Side-chain swaps in a minibinder against FlgG

The target is FlgG, a flagellar biosynthesis protein from Rhodospirillales. Its binding site is largely helical, with nonpolar side chains interspersed among polar and charged ones.

Target sequence: MIQGFSISVSGLMAQSKRLAVSADNVANMRSRGVDPEGPAEQPGAYRPQRVVDVTAGGGGVRGEVRPIAPASVETYEPSSPDADAEGRVNRPNVNLAEELVTQIQAQRAYEANAAAIRTQDEVTESLLDIKS

The 93-residue starting minibinder: NPEIVKQILDIMDTPIEEEKGNPEMYRKLKRAKKILEENPEDAPKYKKKFVKKYLKDLEKEFKKPKEKFLKAVAKYLGGDGGEEEERRRRRRR

The predicted pose of the binder on its target:
Amino acid sequence: MIQGFSISVSGLMAQSKRLAVSADNVANMRSRGVDPEGPAEQPGAYRPQRVVDVTAGGGGVRGEVRPIAPASVETYEPSSPDADAEGRVNRPNVNLAEELVTQIQAQRAYEANAAAIRTQDEVTESLLDIKS
Amino acid sequence: NPEIVKQILDIMDTPIEEEKGNPEMYRKLKRAKKILEENPEDAPKYKKKFVKKYLKDLEKEFKKPKEKFLKAVAKYLGGDGGEEEERRRRRRR
């Protein structure tokens, strides 16, 4: 019971982090992407990230933020003021379909962890006999 | 019942550790744990209140990025047509 509660709480927090990072990725899909042939520091370029689950002590999970590689992709956007002569521009390596799947998975995992906590609480409440 | 109080106190340790980076929530959880330690006969009532409140606070923290995500998606999808609509608005001025 105690280990199950901590596992579920860690899961809730990991999913919130996953969604927050995904939201940042989507919000920046049309931002300037990293020029792979440019300097290491490129102010104003967005470097997308993702959250991976790693095992925490006690059997729970922790969400760890890691960069997406490559950080940018060339896209065809001939109407963009940033486009080169061939209509190409570097954009952050963000795939909207993958981010939508991430949102759905994060929501479902969040709900499962929340339900587990409620079930554990109801079972404990029954065993403790609140009237005592 | 000391066993029940111990179980409830142990349940709170994980949220306290996880919220070290959130000073407001960390302070709330430490305060709740101290109250429970000082009032052990009320432990089941405090546990029920703690679980309900903490889950509600966690839901708020999940809803924020969810709303940001949905807004960002809507802006992106509308943005494919938004440049054209923005140009139409400018021409009407």

All structures and binding outcomes here are computed rather than measured. Each mutant is made from and compared with the reference, the best design so far. Swaps are always in the binder, and target residues are marked as such.

The first mutant is Ile4Trp+Tyr76Asp. Ile4, in helix 1, touches target Leu128, while Tyr76, in helix 3, lies against target Met29, Arg30 and Leu96. In brief, the prediction is far worse. No reliable binding arrangement emerges. A bulky tryptophan may crowd its site, or a short aspartate may fail to replace the ring.

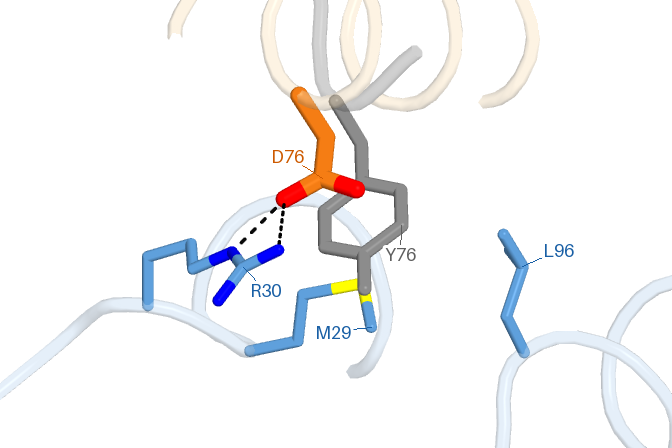
Tyr76Asp beside target Met29, Arg30 and Leu96, with the old side chain gray, the new one orange and target residues blue. Here and below, any dashes link polar atoms that lie close in one sampled model; the description keeps to bonds found in a majority of the models.

In Gln7Arg+Phe69Glu, Gln7 of helix 1 grazes target Ile2, and Phe69 of helix 3 sits among target Leu19, Ser22, Ala23, Val26, Glu99, Leu100 and Gln103. The pair is highly unfavorable for predicted binding. The binder cannot be placed with confidence, perhaps because a carboxylate is costly to bury near target Glu99.

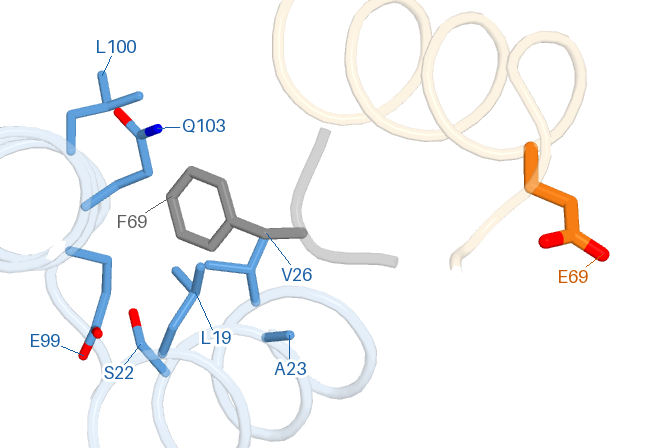
Phe69Glu, overlaid on the reference pose, among target Leu19, Val26, Glu99 and Leu100.

Gln7Leu+Phe69Gln replaces the same two residues with uncharged ones. This mutant is expected to bind far less strongly. Again no dependable pose appears, so charge is unlikely to be the whole explanation; a long polar side chain may suit this partly nonpolar pocket poorly.

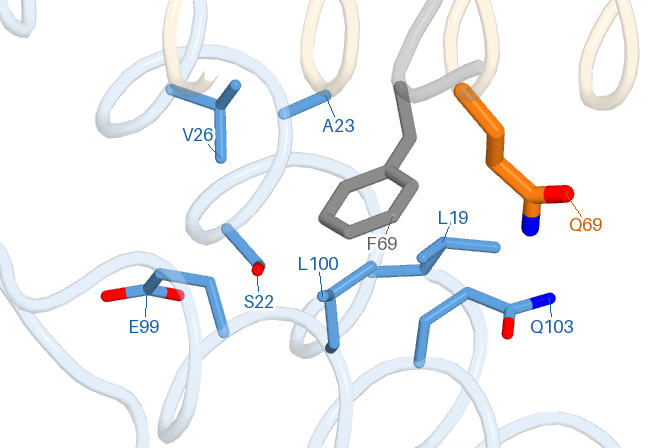
Phe69Gln, overlaid on the reference pose, among target Leu19, Ala23, Leu100 and Gln103.

Pro15Met+Pro65Ser exchanges a helix 1 proline touching target Phe5 and a helix 3 proline touching target Leu19 and Ala20. The predicted result, in a word, is better, and this mutant becomes the reference. Met15 meets target Met13 and Ser65 keeps the proline's partners, although Lys48 loses its salt bridge to target Glu125. Proline lacks a backbone amide hydrogen, so either swap may allow a more regular helix.

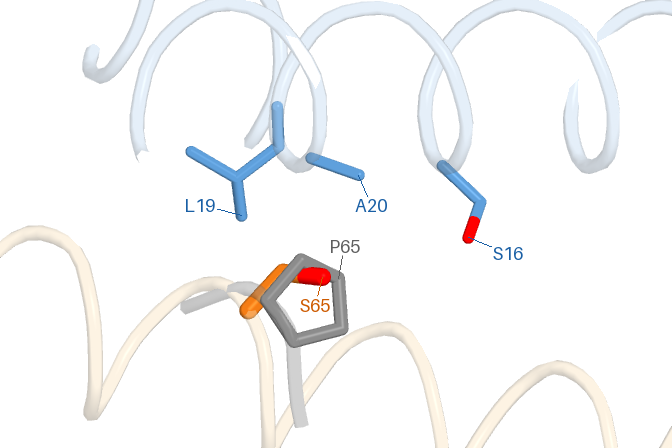
Pro65Ser beside target Ser16, Leu19 and Ala20.

Lys47Met+Phe69Ser alters the pocket phenylalanine and a helix 3 lysine that touches target Phe5 and Thr124 and pairs with target Asp121. The combination is about neutral for modelled binding and is not kept. Met47 retains the packing without the salt bridge. Ser69 touches target Ala23 and hydrogen-bonds to target Gln103, while Gln7 gains hydrogen bonds to the target backbone. These bonds may offset the missing ring.

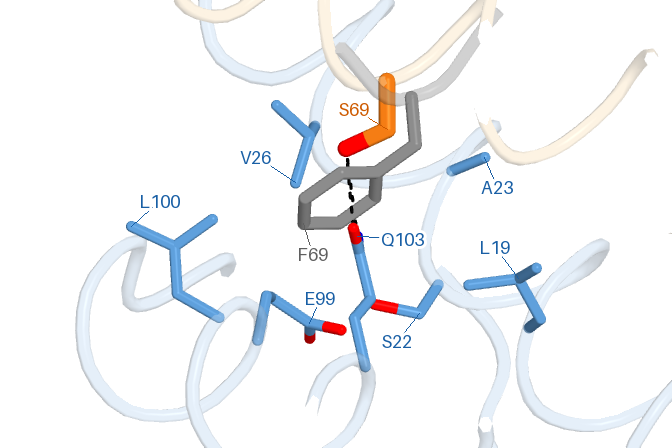
Phe69Ser among target Leu19, Ala23, Val26 and Gln103.

Leu58Phe+Glu59Arg lies in helix 3, where Leu58 rests on target Leu12, Met13 and Ser16, and Glu59 makes a backbone hydrogen bond with target Tyr110. The mutant is predicted to bind much more weakly. Arg59 preserves that bond, but Phe58 reaches only target Met13, suggesting that a rigid ring fits less well than leucine.

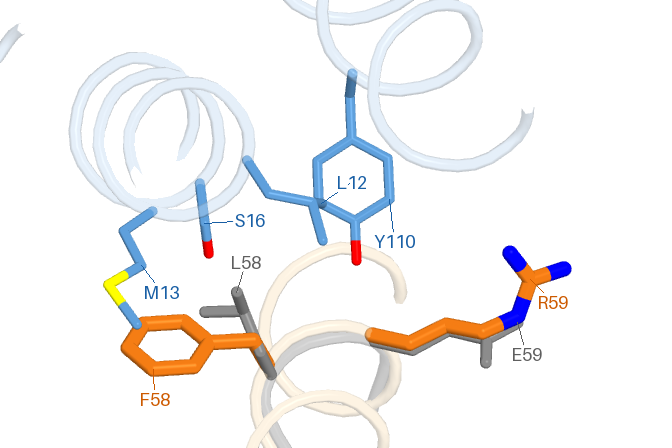
Leu58Phe+Glu59Arg with target Leu12, Met13, Ser16 and Tyr110.

Gln7Val+Ile11Thr returns to helix 1, where Gln7 now contacts target Ile2 and Phe5, and Ile11 contacts target Phe5, Ser6 and Val9. The computed verdict is better, and both swaps enter the reference. Val7 keeps target Phe5, Thr11 keeps all its predecessor's partners, and Val51 newly reaches target Phe5. Smaller side chains may let both helices settle around that ring.

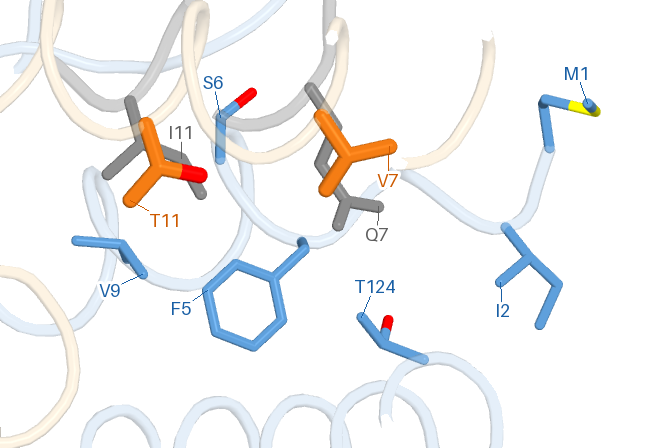
Gln7Val+Ile11Thr beside target Ile2, Phe5, Ser6 and Val9.

Leu58Phe+Val73Leu changes the leucine on target Leu12, Met13 and Ser16, and a helix 3 valine on target Leu100. The pair is computed to be strongly unfavorable. The binder shifts, Phe58 lacks the contact with target Ser16, and Leu73 meets target Leu96 instead. Two poor results with Phe58 cast suspicion on the ring, though neither isolates it.

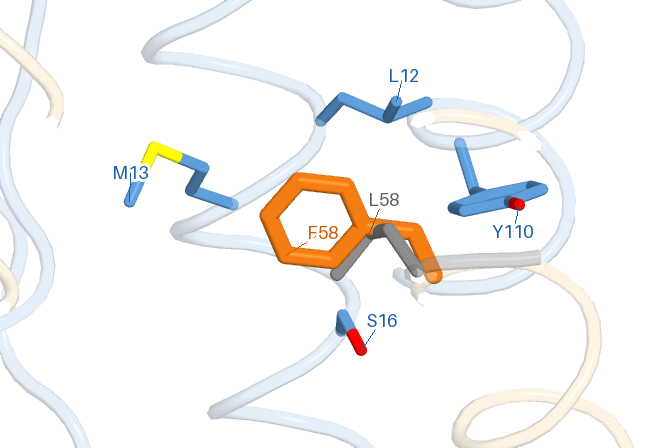
Leu58Phe with target Leu12, Met13, Ser16 and Tyr110.

In Val51Thr+Ala72Gly, both in helix 3, the valine touches target Phe5 and the alanine target Val26 and Ala27. Much weaker binding is predicted. Thr51 has no stable contact, Gly72 only brushes target Val26, and Lys52 loses its salt bridge to target Asp121. Lost nonpolar packing is a plausible cause.

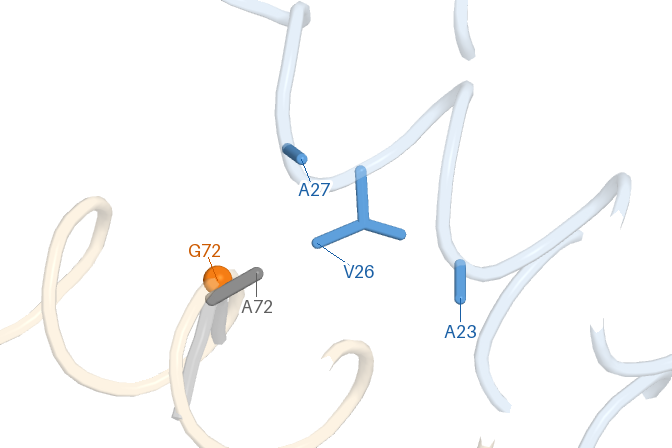
Ala72Gly facing target Ala23, Val26 and Ala27.

Leu58Met+Ser65Ala revisits the leucine beside target Met13 and the serine on target Leu19 and Ala20. In a word, the prediction is worse. Both new residues keep the old partners, so contacts do not explain the decline; flexible methionine may cost more to hold in place.

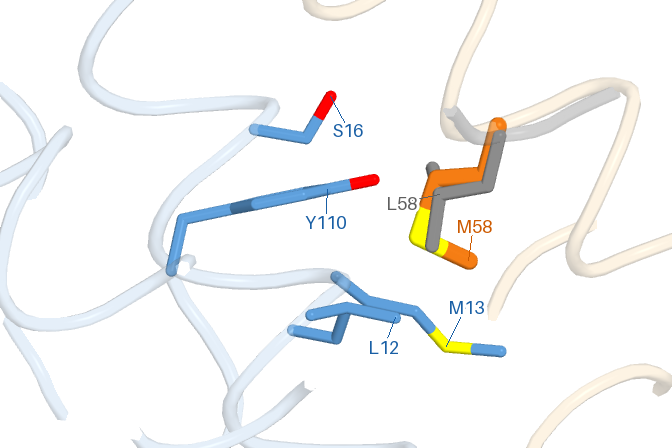
Leu58Met with target Leu12, Met13, Ser16 and Tyr110.

Val7Gln+Glu61Tyr reverts the valine on target Phe5 and replaces a helix 3 glutamate that skims target Ser16. The pair is roughly neutral for predicted binding, and the reference stands. Gln7 regains target Ile2 and Tyr61 reaches target Ala20, so added contacts need not bring a net benefit.

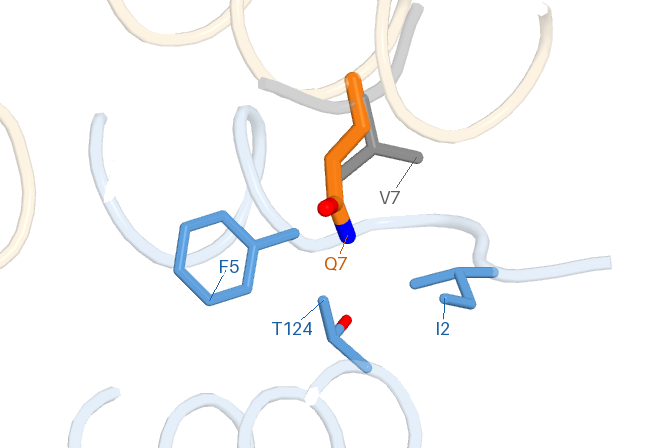
Val7Gln near target Ile2, Phe5 and Thr124.

Thr11Ile+Lys60Ala reverts the threonine on target Phe5, Ser6 and Val9, and shortens a helix 3 lysine with no lasting target contact. The mutant is expected to bind less strongly. Ile11 has the same partners and Ala60 has none, but Val51 loses target Phe5. Together with the preceding mutant, this hints that Thr11 matters more than Val7, although an indirect role for Lys60 remains possible.

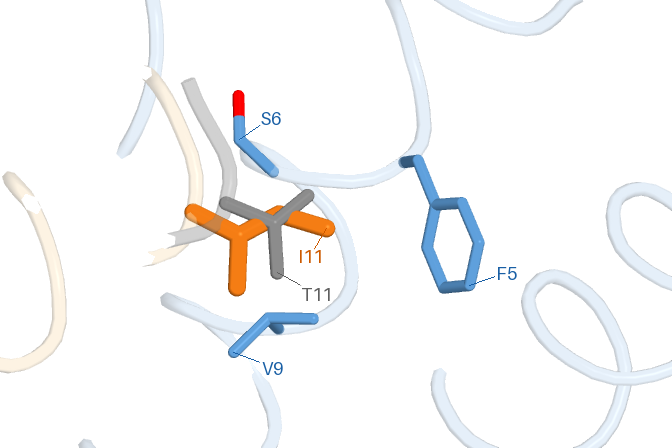
Thr11Ile against target Phe5, Ser6 and Val9.

Pro44Ala+Ala72Gly changes a helix 3 proline on target Leu128 and the alanine on target Val26 and Ala27. The modelled outcome is essentially unchanged, and neither swap is retained. Ala44 meets target Ile130, Gly72 grazes target Val26, and Asp80 loses its salt bridge to target Arg30. Since glycine is tolerated here, Val51Thr may explain the earlier drop, unless Ala44 compensates.

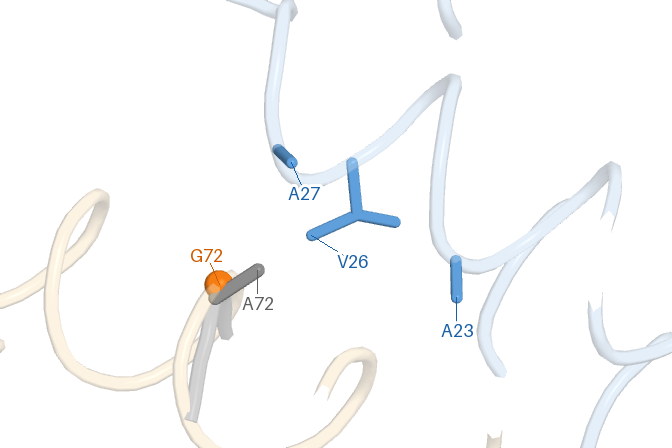
Ala72Gly beside target Ala23, Val26 and Ala27.

In Lys47Ile+Phe62Val, the lysine now pairs with target Asp121 and Glu125, while Phe62 of helix 3 spans target Gln15, Ser16, Leu19, Gln107 and Tyr110. The combination is very unfavorable for computed binding. Ile47 makes no persistent contact, and Val62 falls short of target Gln15 and Gln107. Because methionine was tolerated at position 47 in an earlier reference, the lost ring may matter more.

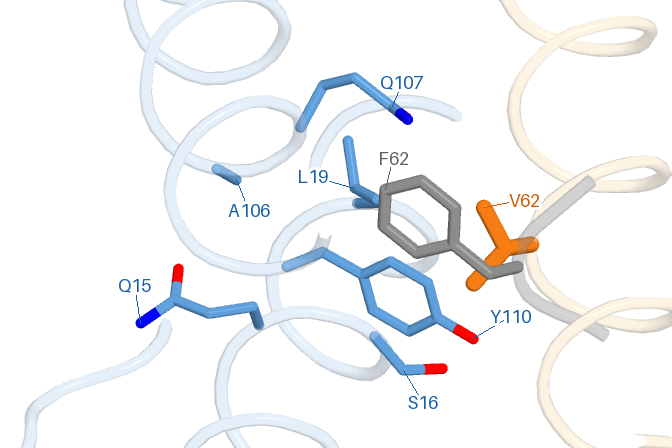
Phe62Val among target Gln15, Ser16, Leu19, Gln107 and Tyr110.

Leu58Met+Glu59Asp alters the leucine on target Leu12, Met13 and Ser16, and a glutamate now scarcely touching target Tyr110. This mutant is predicted to bind more weakly. The contacts are unchanged and offer no explanation, but a second decline with Met58 suggests a preference for leucine's branched shape.

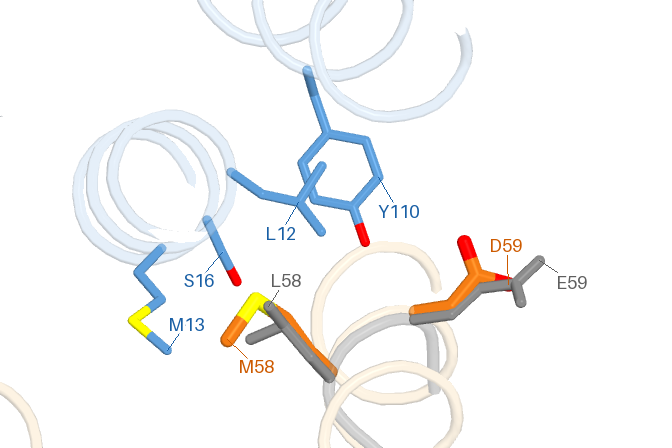
Leu58Met+Glu59Asp with target Leu12, Met13, Ser16 and Tyr110.

Glu59Gln+Phe69Trp changes that same glutamate and the phenylalanine in the pocket around target Ala23 and Leu100. In short, the prediction is about the same, and the reference stays. Gln59 still grazes target Tyr110. Trp69 keeps the pocket contacts and adds a hydrogen bond to target Ser22, a gain perhaps offset by the lost salt bridge between Asp80 and target Arg30.

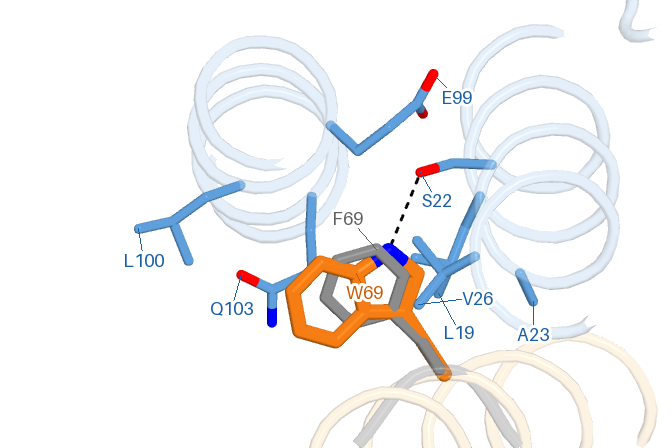
Phe69Trp among target Leu19, Ser22, Ala23, Val26 and Leu100.

The best design overall carries Gln7Val+Ile11Thr+Pro15Met+Pro65Ser. It is predicted to be far better than the start, with a confidently modelled interface.

Its sequence: NPEIVKVILDTMDTMIEEEKGNPEMYRKLKRAKKILEENPEDAPKYKKKFVKKYLKDLEKEFKKSKEKFLKAVAKYLGGDGGEEEERRRRRRR

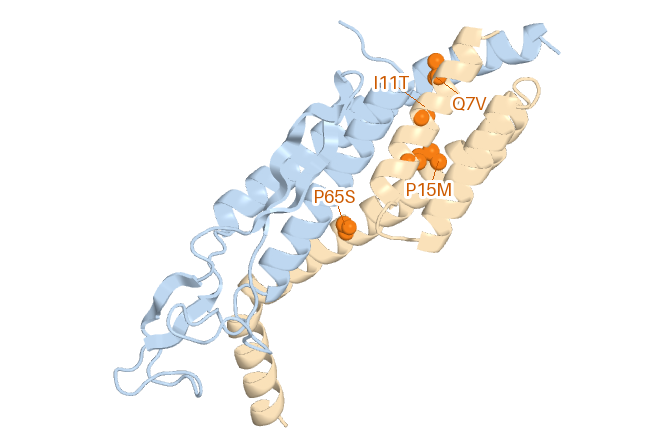
The final complex, with the target pale blue, the binder pale orange and side chains that differ from the start as orange spheres.

The predictions favor a binder whose helix 3 carries most of the interface: leucine at 58 against target Leu12, Met13 and Ser16, phenylalanine at 62 reaching target Gln107 and Tyr110, and tyrosine at 76 on target Met29, Arg30 and Leu96. Position 69 accepts phenylalanine, tryptophan or, in one pairing, serine. Around target Phe5, compact Thr11 and nonpolar Val51 are preferred. Lys47, Lys52, Lys68 and Asp80 complement target charges, though some salt bridges appear dispensable.

The predictions argue against retaining both prolines at 15 and 65, and against phenylalanine or methionine at 58 and glutamate or glutamine at 69. Threonine at 51, valine at 62, tryptophan at 4 and aspartate at 76 are also suspect. Since every mutant carries two swaps, each of these single-position preferences remains an inference.